Designing a nanobody against an EthD domain

A protein surface made of both helix and strand poses a mixed chemical problem. Its nonpolar side chains are best hidden from water, while any charged or hydrogen-bonding group buried with them needs a new partner. The target here, an EthD domain-containing protein from an Actinomycetes bacterium, presents such a surface, and the binder is a nanobody. All structures and binding effects described below are computed, and none has been measured.

Target sequence: MTVKVHIWLRRKEGISPEDFREYWVNTHAPISRDGYEHLKGYDIHLVTKVPRDAEAPYDGLAVLTWEDRDGFGADMQSEVAKQGTDDLANFTSASGLLFVEEIPVK

Starting nanobody: QVQLQESGGGLVQAGGSLRLSCAASGQTFSLSYAGWFRQAPGKEREFVALIFPAIDFTYYADSVQGRFTISRDNAETTVYLQMNSLKPEDTAVYYCAARNFFFGPDGILKDYWGQGTQVTVSS

Here is the predicted structure of the unmutated complex.
């Protein structure tokens, strides 16, 4: 059974959107991308515009995928998971993790 | 702000059973995982079991698979480790740990560890 998680992130105070993007892509994401033995997918979705200048609930969304629960468990108990979680403080002010079901409708 | 307290350790003969408890106070486990780790003298701390209650998921180290069961109560304040068919190799200090995945100005993302409880399995 596939495991898919969404991790929403809010940009740290004092960091520009450009620095937030660069740090995430070049420093933070590689920790998980290269360290999680069983990770099969990792996509970054950056918020670029919000209609009517409304307040966005977050600045970006990470979408991570494992093919099964055993690979997810193995990666979550690893030191890589701690390293990635600790690194969030370097470029985010808030984050949260959601387990999701992906339902292709088209 | 979460405080963890282990209990249930002790001396037991090989083949016996023990049930460890980890009581949490303060914040709940509802958004995080909880787990058990152990450390034998002269060795590094090693993973034993984890539980992600929100998705009904448990995961075990190979060395304890089929012998140990992690669970929690409905109030989400206590995590248990039922240890059956104990071996001398299971002798260690057992630590309860929790991590809150929610991080932000009103939340604290960090690992929480208990003081540890000694389990000694005699041959």
């Amino acid at each position: 059974m596939t495991v898919k998680v969404h991790i929403w992130l809010r940009r740290k105070e004092g960091i520009s959107p450009e620095d937030f993007r660069e740090y995430w892509v070049n420093t933070h994401a590689p920790i998980s991308r290269d360290g999680y033995e069983h990770l099969k997918g990792y996509d970054i979705h950056l918020v670029t515009k919000v209609p009517r200048d409304a307040e966005a609930p977050y600045d970006g969304l990470a979408v991570l995928t494992w093919e099964d629960r055993d690979g997810f468990g193995a990666d979550m108990q690893s030191e890589v998971a701690k390293q990635g979680t600790d690194d969030l403080a370097n470029f985010t002010s808030a984050s949260g993790l959601l387990f999701v079901e992906e339902i292709p409708v088209k | 702000q979460v405080q963890l307290q282990e209990s249930g350790g002790g001396l037991v003969q090989a083949g016996g059973s023990l049930r460890l408890s980890c009581a949490a106070s303060g914040q709940t486990f509802s958004l995080s995982y909880a787990g058990w780790f152990r450390q034998a003298p002269g060795k590094e701390r090693e993973f034993v079991a984890l539980i992600f209650p929100a998705i009904d998921f448990t995961y075990y180290a190979d060395s304890v698979q089929g012998r140990f069961t992690i669970s929690r109560d409905n109030a989400e304040t206590t995590v248990y480790l039922q240890m059956n068919s104990l071996k001398p190799e299971d002798t260690a200090v057992y630590y309860c740990a929790a991590r809150n995945f929610f991080f932000g100005p009103d939340g604290i993302l960090k690992d929480y560890w208990g003081q540890g409880t000694q389990v000694t399995v005699s041959s």

Residues are numbered sequentially along each chain, not by an antibody scheme. The site includes the target's helical residues from Arg69 to Ala89 and its strand from Ser93 to Phe99. At the outset, the binder's CDR2 loop lies mainly against the helical part, while CDR3 reaches both helix and strand. Each step swaps one or two binder residues and is compared with the baseline, the best design so far.

The first swap, L109V in CDR3, is predicted to be tolerated. The binder's Leu109 packs against target Thr85 and Leu88, whereas the shorter valine reaches only Thr85. Meanwhile, binder Phe102 picks up contacts with target Leu97 and Leu98, which may offset the loss. With no clear gain, the baseline keeps leucine.

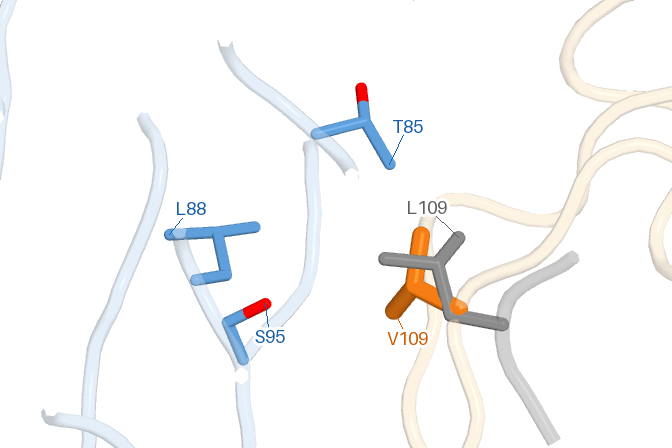
L109V beside target Thr85, Leu88 and Ser95, with the old side chain in gray, the new one in orange and target residues in blue. Only one of the repeated predictions is pictured each time, with dashes for its possible hydrogen bonds; some don't hold up in repeat predictions, and the text doesn't count them.

F103L, also in CDR3, leaves predicted affinity about level and is not kept. The binder's Phe103 forms a backbone-to-backbone hydrogen bond with target Ser95, a residue that the leucine only grazes. That bond appears to be dispensable in this design.

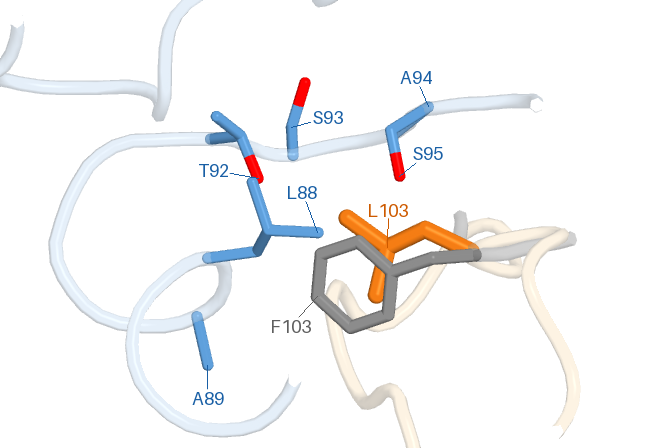
F103L near target Leu88, Ala89 and the stretch from Thr92 to Ser95.

Pairing F52V with I55W in CDR2 is predicted to be damaging. In the baseline, binder Phe52 covers target Phe72, Met76 and Phe99, while binder Ile55 touches Phe99 and hydrogen-bonds through its backbone to target Arg69. The variant cannot be placed reliably on the target. Valine may leave a gap, or tryptophan may crowd the site, but the paired swaps cannot tell these apart.

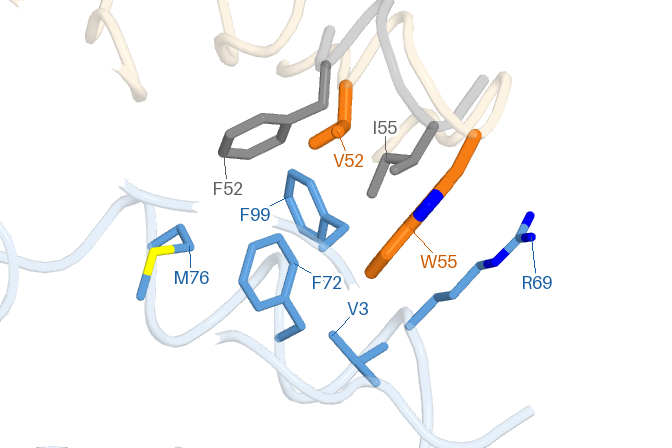
F52V and I55W with target Arg69, Phe72, Met76 and Phe99.

With F57A in CDR2 and F102V in CDR3, predicted affinity falls. The binder's Phe57 lies across target Arg69, Phe72 and Gly73, and its Phe102 meets target Trp8. Both swaps remove a broad aromatic face, and either could account for the loss. The model finds no dependable arrangement for this complex.

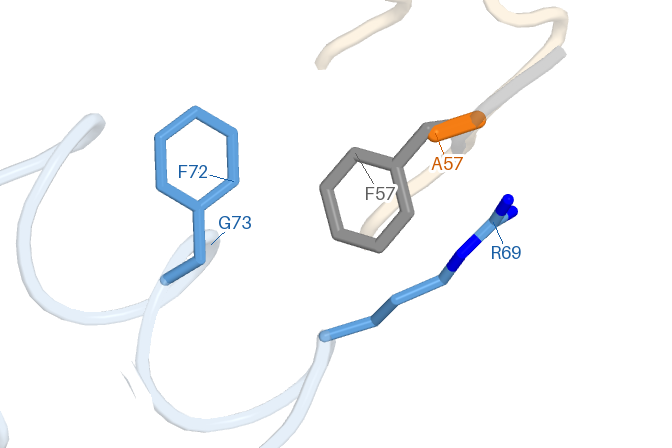
F57A, overlaid on the earlier design's pose, with target Arg69, Phe72 and Gly73.

F103I is predicted to be tolerated. The isoleucine loses the backbone bond to target Ser95 and makes no lasting contact of its own, although binder Ile108 now touches target Ser93. Like the leucine result, this suggests that position 103 contributes little at this stage. The baseline stands.

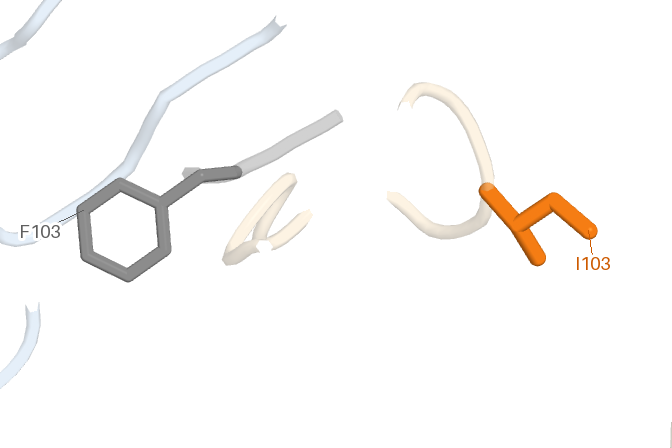
F103I, with the old binder overlaid on the new pose and no target residue close enough to be drawn.

The combination of R99E and F102M in CDR3 is predicted to diminish binding. Binder Arg99 packs against target Lys82, so glutamate might seem a good electrostatic match, while methionine replaces the ring next to target Trp8 with a flexible chain. No trustworthy pose emerges, however, so there is no evidence for a new salt bridge, and neither swap can be singled out.

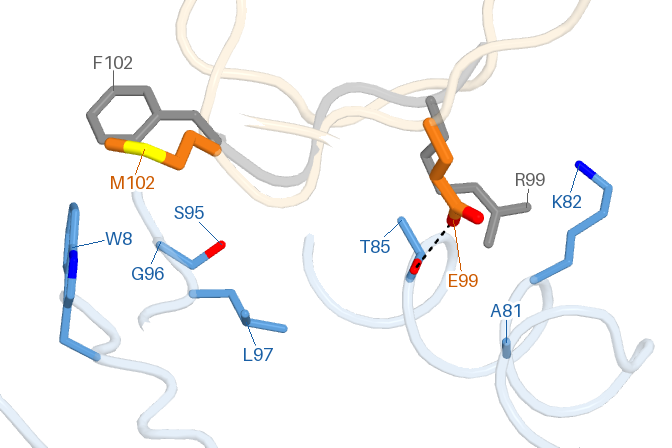
R99E and F102M with target Trp8, Ala81, Lys82, Thr85 and Ser95 to Leu97.

Together, S32F in CDR1 and F101H in CDR3 are predicted to boost binding greatly. The binder's Ser32 makes no steady contact, but phenylalanine there settles against target Phe72, Met76, Leu97 and Phe99, a nonpolar patch spanning helix and strand. At binder position 101, phenylalanine simply packs against target Leu97, whereas histidine hydrogen-bonds to that residue's backbone, both through its own backbone and through its side chain, and packs against target Phe99.

The neighbors adjust too. Binder Leu50 reaches target Met76, Arg99 bonds to the backbone of target Ala81, and Ile108 meets target Ala89, while Phe52 leaves target Phe99 and Phe57 leaves target Gly73. Burying the patch and satisfying the strand's backbone are both plausible sources of the gain, and this step does not separate them. Both swaps enter the baseline.

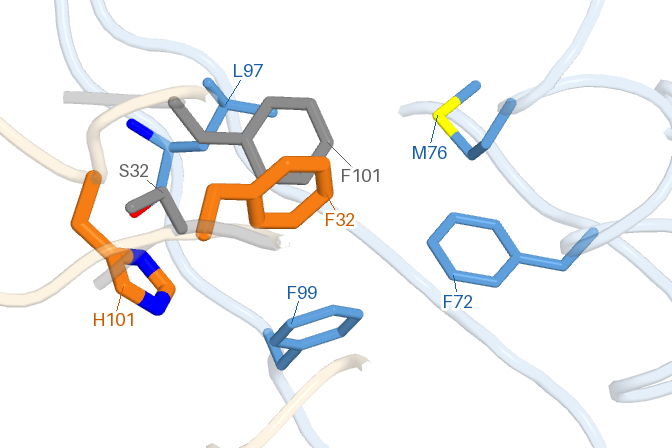
S32F and F101H with target Phe72, Met76, Leu97 and Phe99, the old binder overlaid on the new pose.

Predicted affinity hardly moves with F102Y. Tyrosine packs against target Trp8 as phenylalanine does, and binder Phe52 regains its contact with target Phe99. The added hydroxyl seems to be accommodated without benefit, so phenylalanine stays.

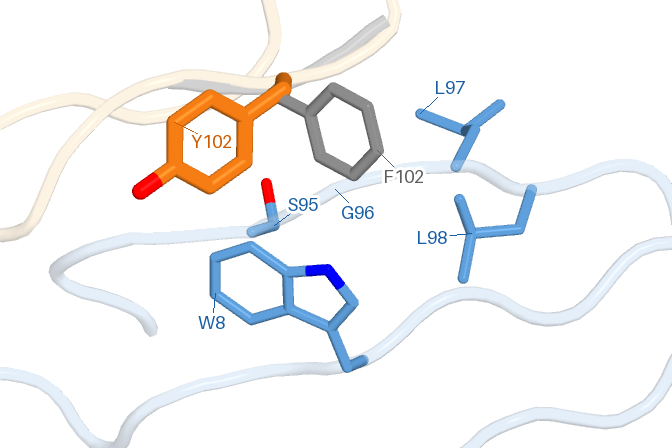
F102Y with target Trp8 and Ser95 to Leu98.

When F32M is combined with D56I in CDR2, predicted affinity drops sharply. Binder Asp56 only brushes target Arg69, while Phe32 covers the nonpolar patch. Methionine is also nonpolar but lacks a rigid, flat face, which may matter here. The variant has no reliable pose, and a cost from removing the aspartate cannot be excluded.

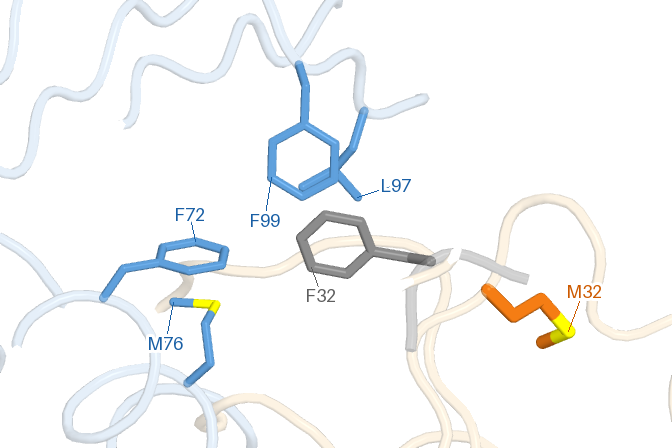
F32M, overlaid on the earlier design's pose, with target Phe72, Met76, Leu97 and Phe99.

The conservative swap R99K is predicted to be advantageous. The binder's arginine hydrogen-bonds to target Thr85 and the backbone of Ala81, and also packs against Thr85. Lysine retains the positive charge but only the hydrogen bond to Thr85, and binder Phe102 loses touch with target Trp8. These contacts do not explain the improvement, though a slimmer side chain may fit more easily. Lys99 joins the baseline.

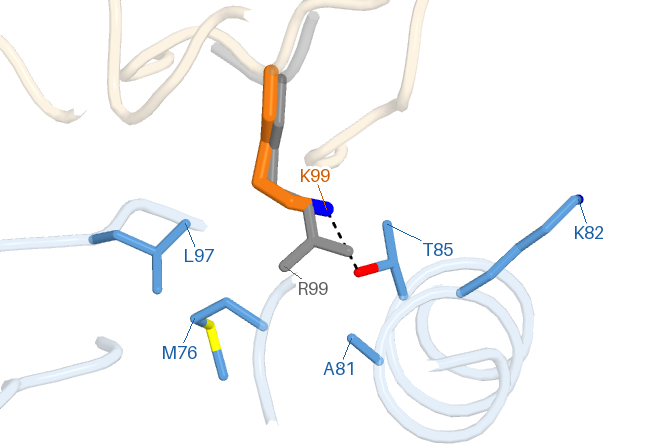
R99K with target Ala81, Lys82 and Thr85.

F57T is predicted to be severely damaging. Threonine replaces the ring's packing against target Arg69 with a hydrogen bond. Binder Tyr59 also gains packing against Arg69 and a bond to its backbone, while losing target Ala74. A plausible reading is that exposed hydrogen bonds, which compete with water, repay little of what a broad ring provides against the arginine.

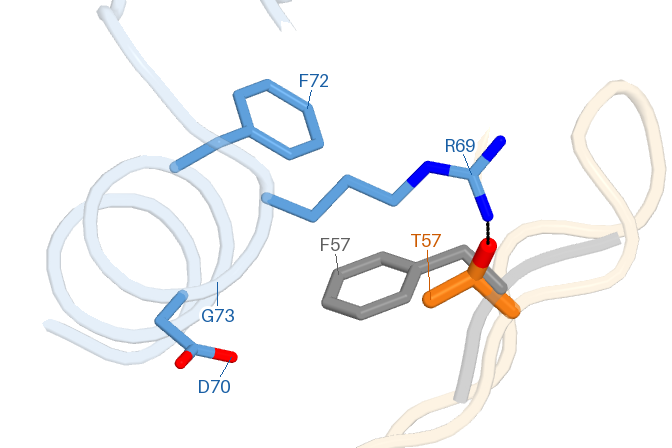
F57T with target Arg69, Asp70, Phe72 and Gly73.

Making F32S and D56S together is predicted to diminish binding greatly. Serine at binder position 32 scarcely reaches target Leu97 and Phe99 and loses Phe72, and binder Phe103 loses a contact with target Trp8. Position 56 stays at the fringe of target Arg69 with either residue. The uncovered patch is the likelier cause, although the swaps are not tested separately.

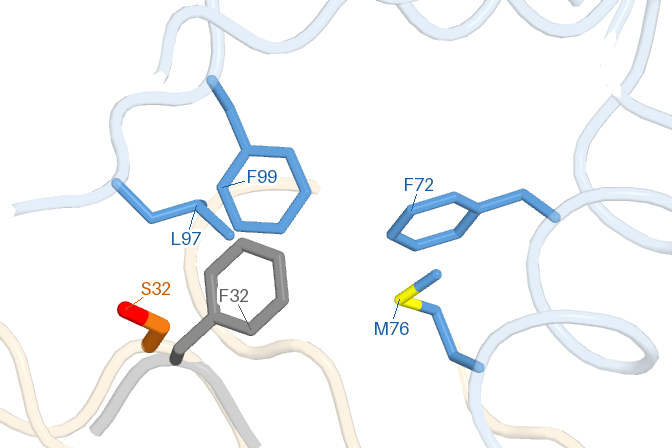
F32S with target Phe72, Met76, Leu97 and Phe99.

For F32Y with D106L in CDR3, predicted affinity decreases steeply. The binder's tyrosine still packs against target Leu97 and Phe99 but no longer against Phe72. Binder Asp106 has only a glancing contact with target Ser93, and leucine has no steady one. New packing of binder His101 on target Leu97, and of binder Phe103 on target Leu98, does not compensate. The hydroxyl may suit the nonpolar patch poorly, but D106L could share the blame.

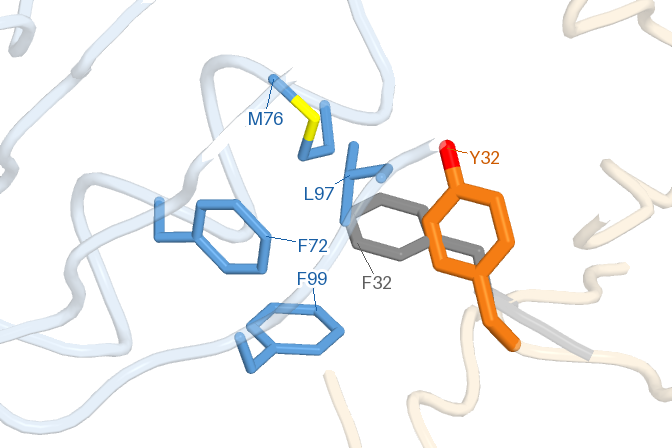
F32Y with target Phe72, Met76, Leu97 and Phe99.

L109V is tried again, and predicted affinity rises. In this baseline, binder Leu109 lies against target Leu88, Ser95, Gly96 and Leu97. Valine gives up Leu88, keeps the strand contacts and adds a hydrogen bond from its backbone to Ser95, while binder Asp111 gains packing against target Thr85. The same swap was neutral in the starting design, where this residue touched only helical positions. Now that it lies along the strand, a shorter side chain may let the backbone approach more closely. Val109 is carried forward.

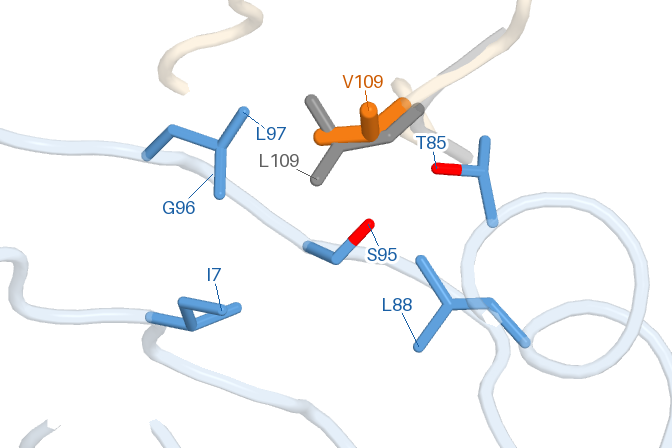
L109V with target Thr85, Leu88 and Ser95 to Leu97.

Y59I in CDR2 with G107P in CDR3 is predicted to be highly damaging. Binder Tyr59 rests on target Asp70, Gly73 and Ala74, and binder Gly107 makes a backbone-to-backbone hydrogen bond with target Ser95. Isoleucine lacks the flat ring, while proline restricts the loop and has no amide hydrogen to donate. Either could be responsible, and the variant cannot be positioned with confidence.

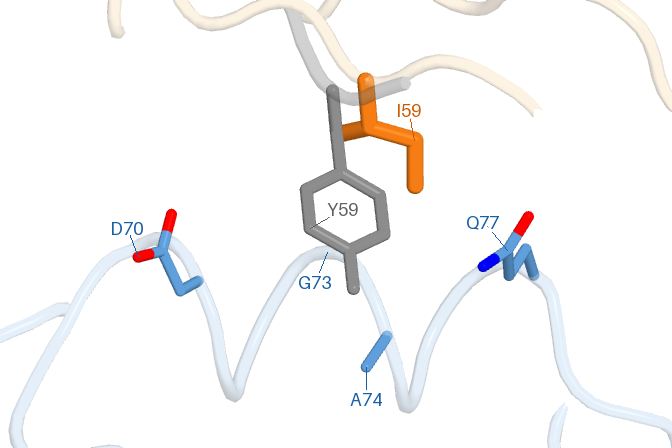
Y59I with target Asp70, Gly73, Ala74 and Gln77.

On its own, F32G causes a large fall in predicted affinity. Glycine removes the side chain that covers target Phe72, Met76, Leu97 and Phe99, and no convincing pose remains. This single swap shows that the modelled interface depends on binder Phe32, although added backbone flexibility may contribute to the loss.

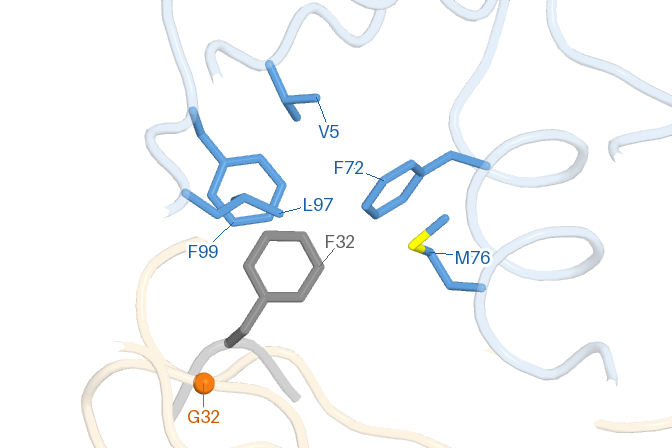
F32G with target Val5, Phe72, Met76, Leu97 and Phe99.

F32Q is also predicted to diminish binding greatly. Within the patch, the binder's glutamine touches only target Leu97. The disruption extends to CDR3, where binder Ile108 loses target Leu88 and Ala89, and Val109 loses its hydrogen bond to target Ser95. A polar chain appears unable to replace the ring, whose packing may also help hold the neighboring loop in place.

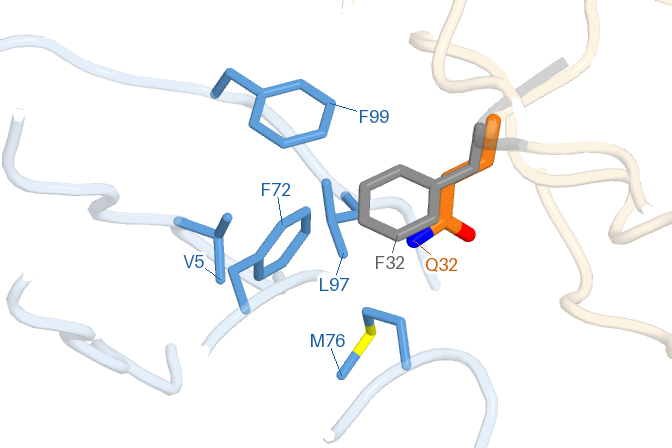
F32Q with target Val5, Phe72, Met76, Leu97 and Phe99.

The best design overall carries S32F, R99K, F101H and L109V. Its modelled interface is confident, and its predicted binding is far stronger than that of the starting nanobody.

Final nanobody: QVQLQESGGGLVQAGGSLRLSCAASGQTFSLFYAGWFRQAPGKEREFVALIFPAIDFTYYADSVQGRFTISRDNAETTVYLQMNSLKPEDTAVYYCAAKNHFFGPDGIVKDYWGQGTQVTVSS

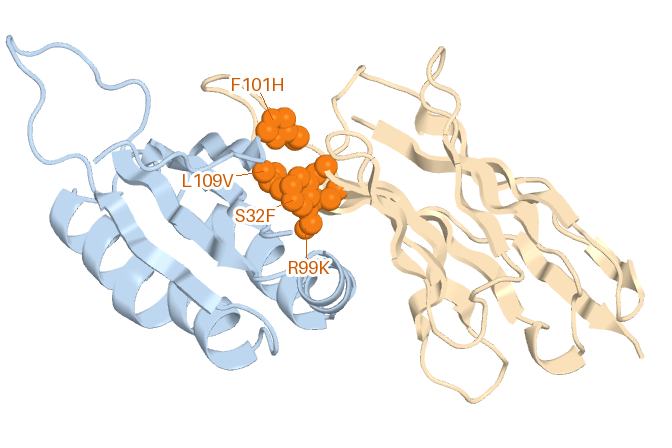
The whole final complex, with the target in pale blue, the binder in pale orange and the side chains that differ from the start as orange spheres.

For this target, the predictions favor covering the patch of Phe72, Met76, Leu97 and Phe99 with phenylalanine at binder position 32, supported by binder Leu50, Phe52 and Ile55. Along the target's helix, they favor an aromatic ring at binder position 57 against Arg69, and the best design keeps its Tyr59 over Gly73 and Ala74. Along the target's strand, they favor hydrogen bonding from binder His101, Gly107 and a compact Val109, although only the valine is tested alone. Lysine is preferred to arginine at binder position 99, beside target Thr85.

Binder position 103 accepts other nonpolar residues in the starting design, and position 102 later accepts tyrosine. The predictions argue against small or polar residues at position 32 and against trading the ring at 57 for a hydrogen bond. Methionine or tyrosine at 32, valine at 52 and proline at 107 also warrant caution, though each appears only in a pair of swaps predicted to be damaging.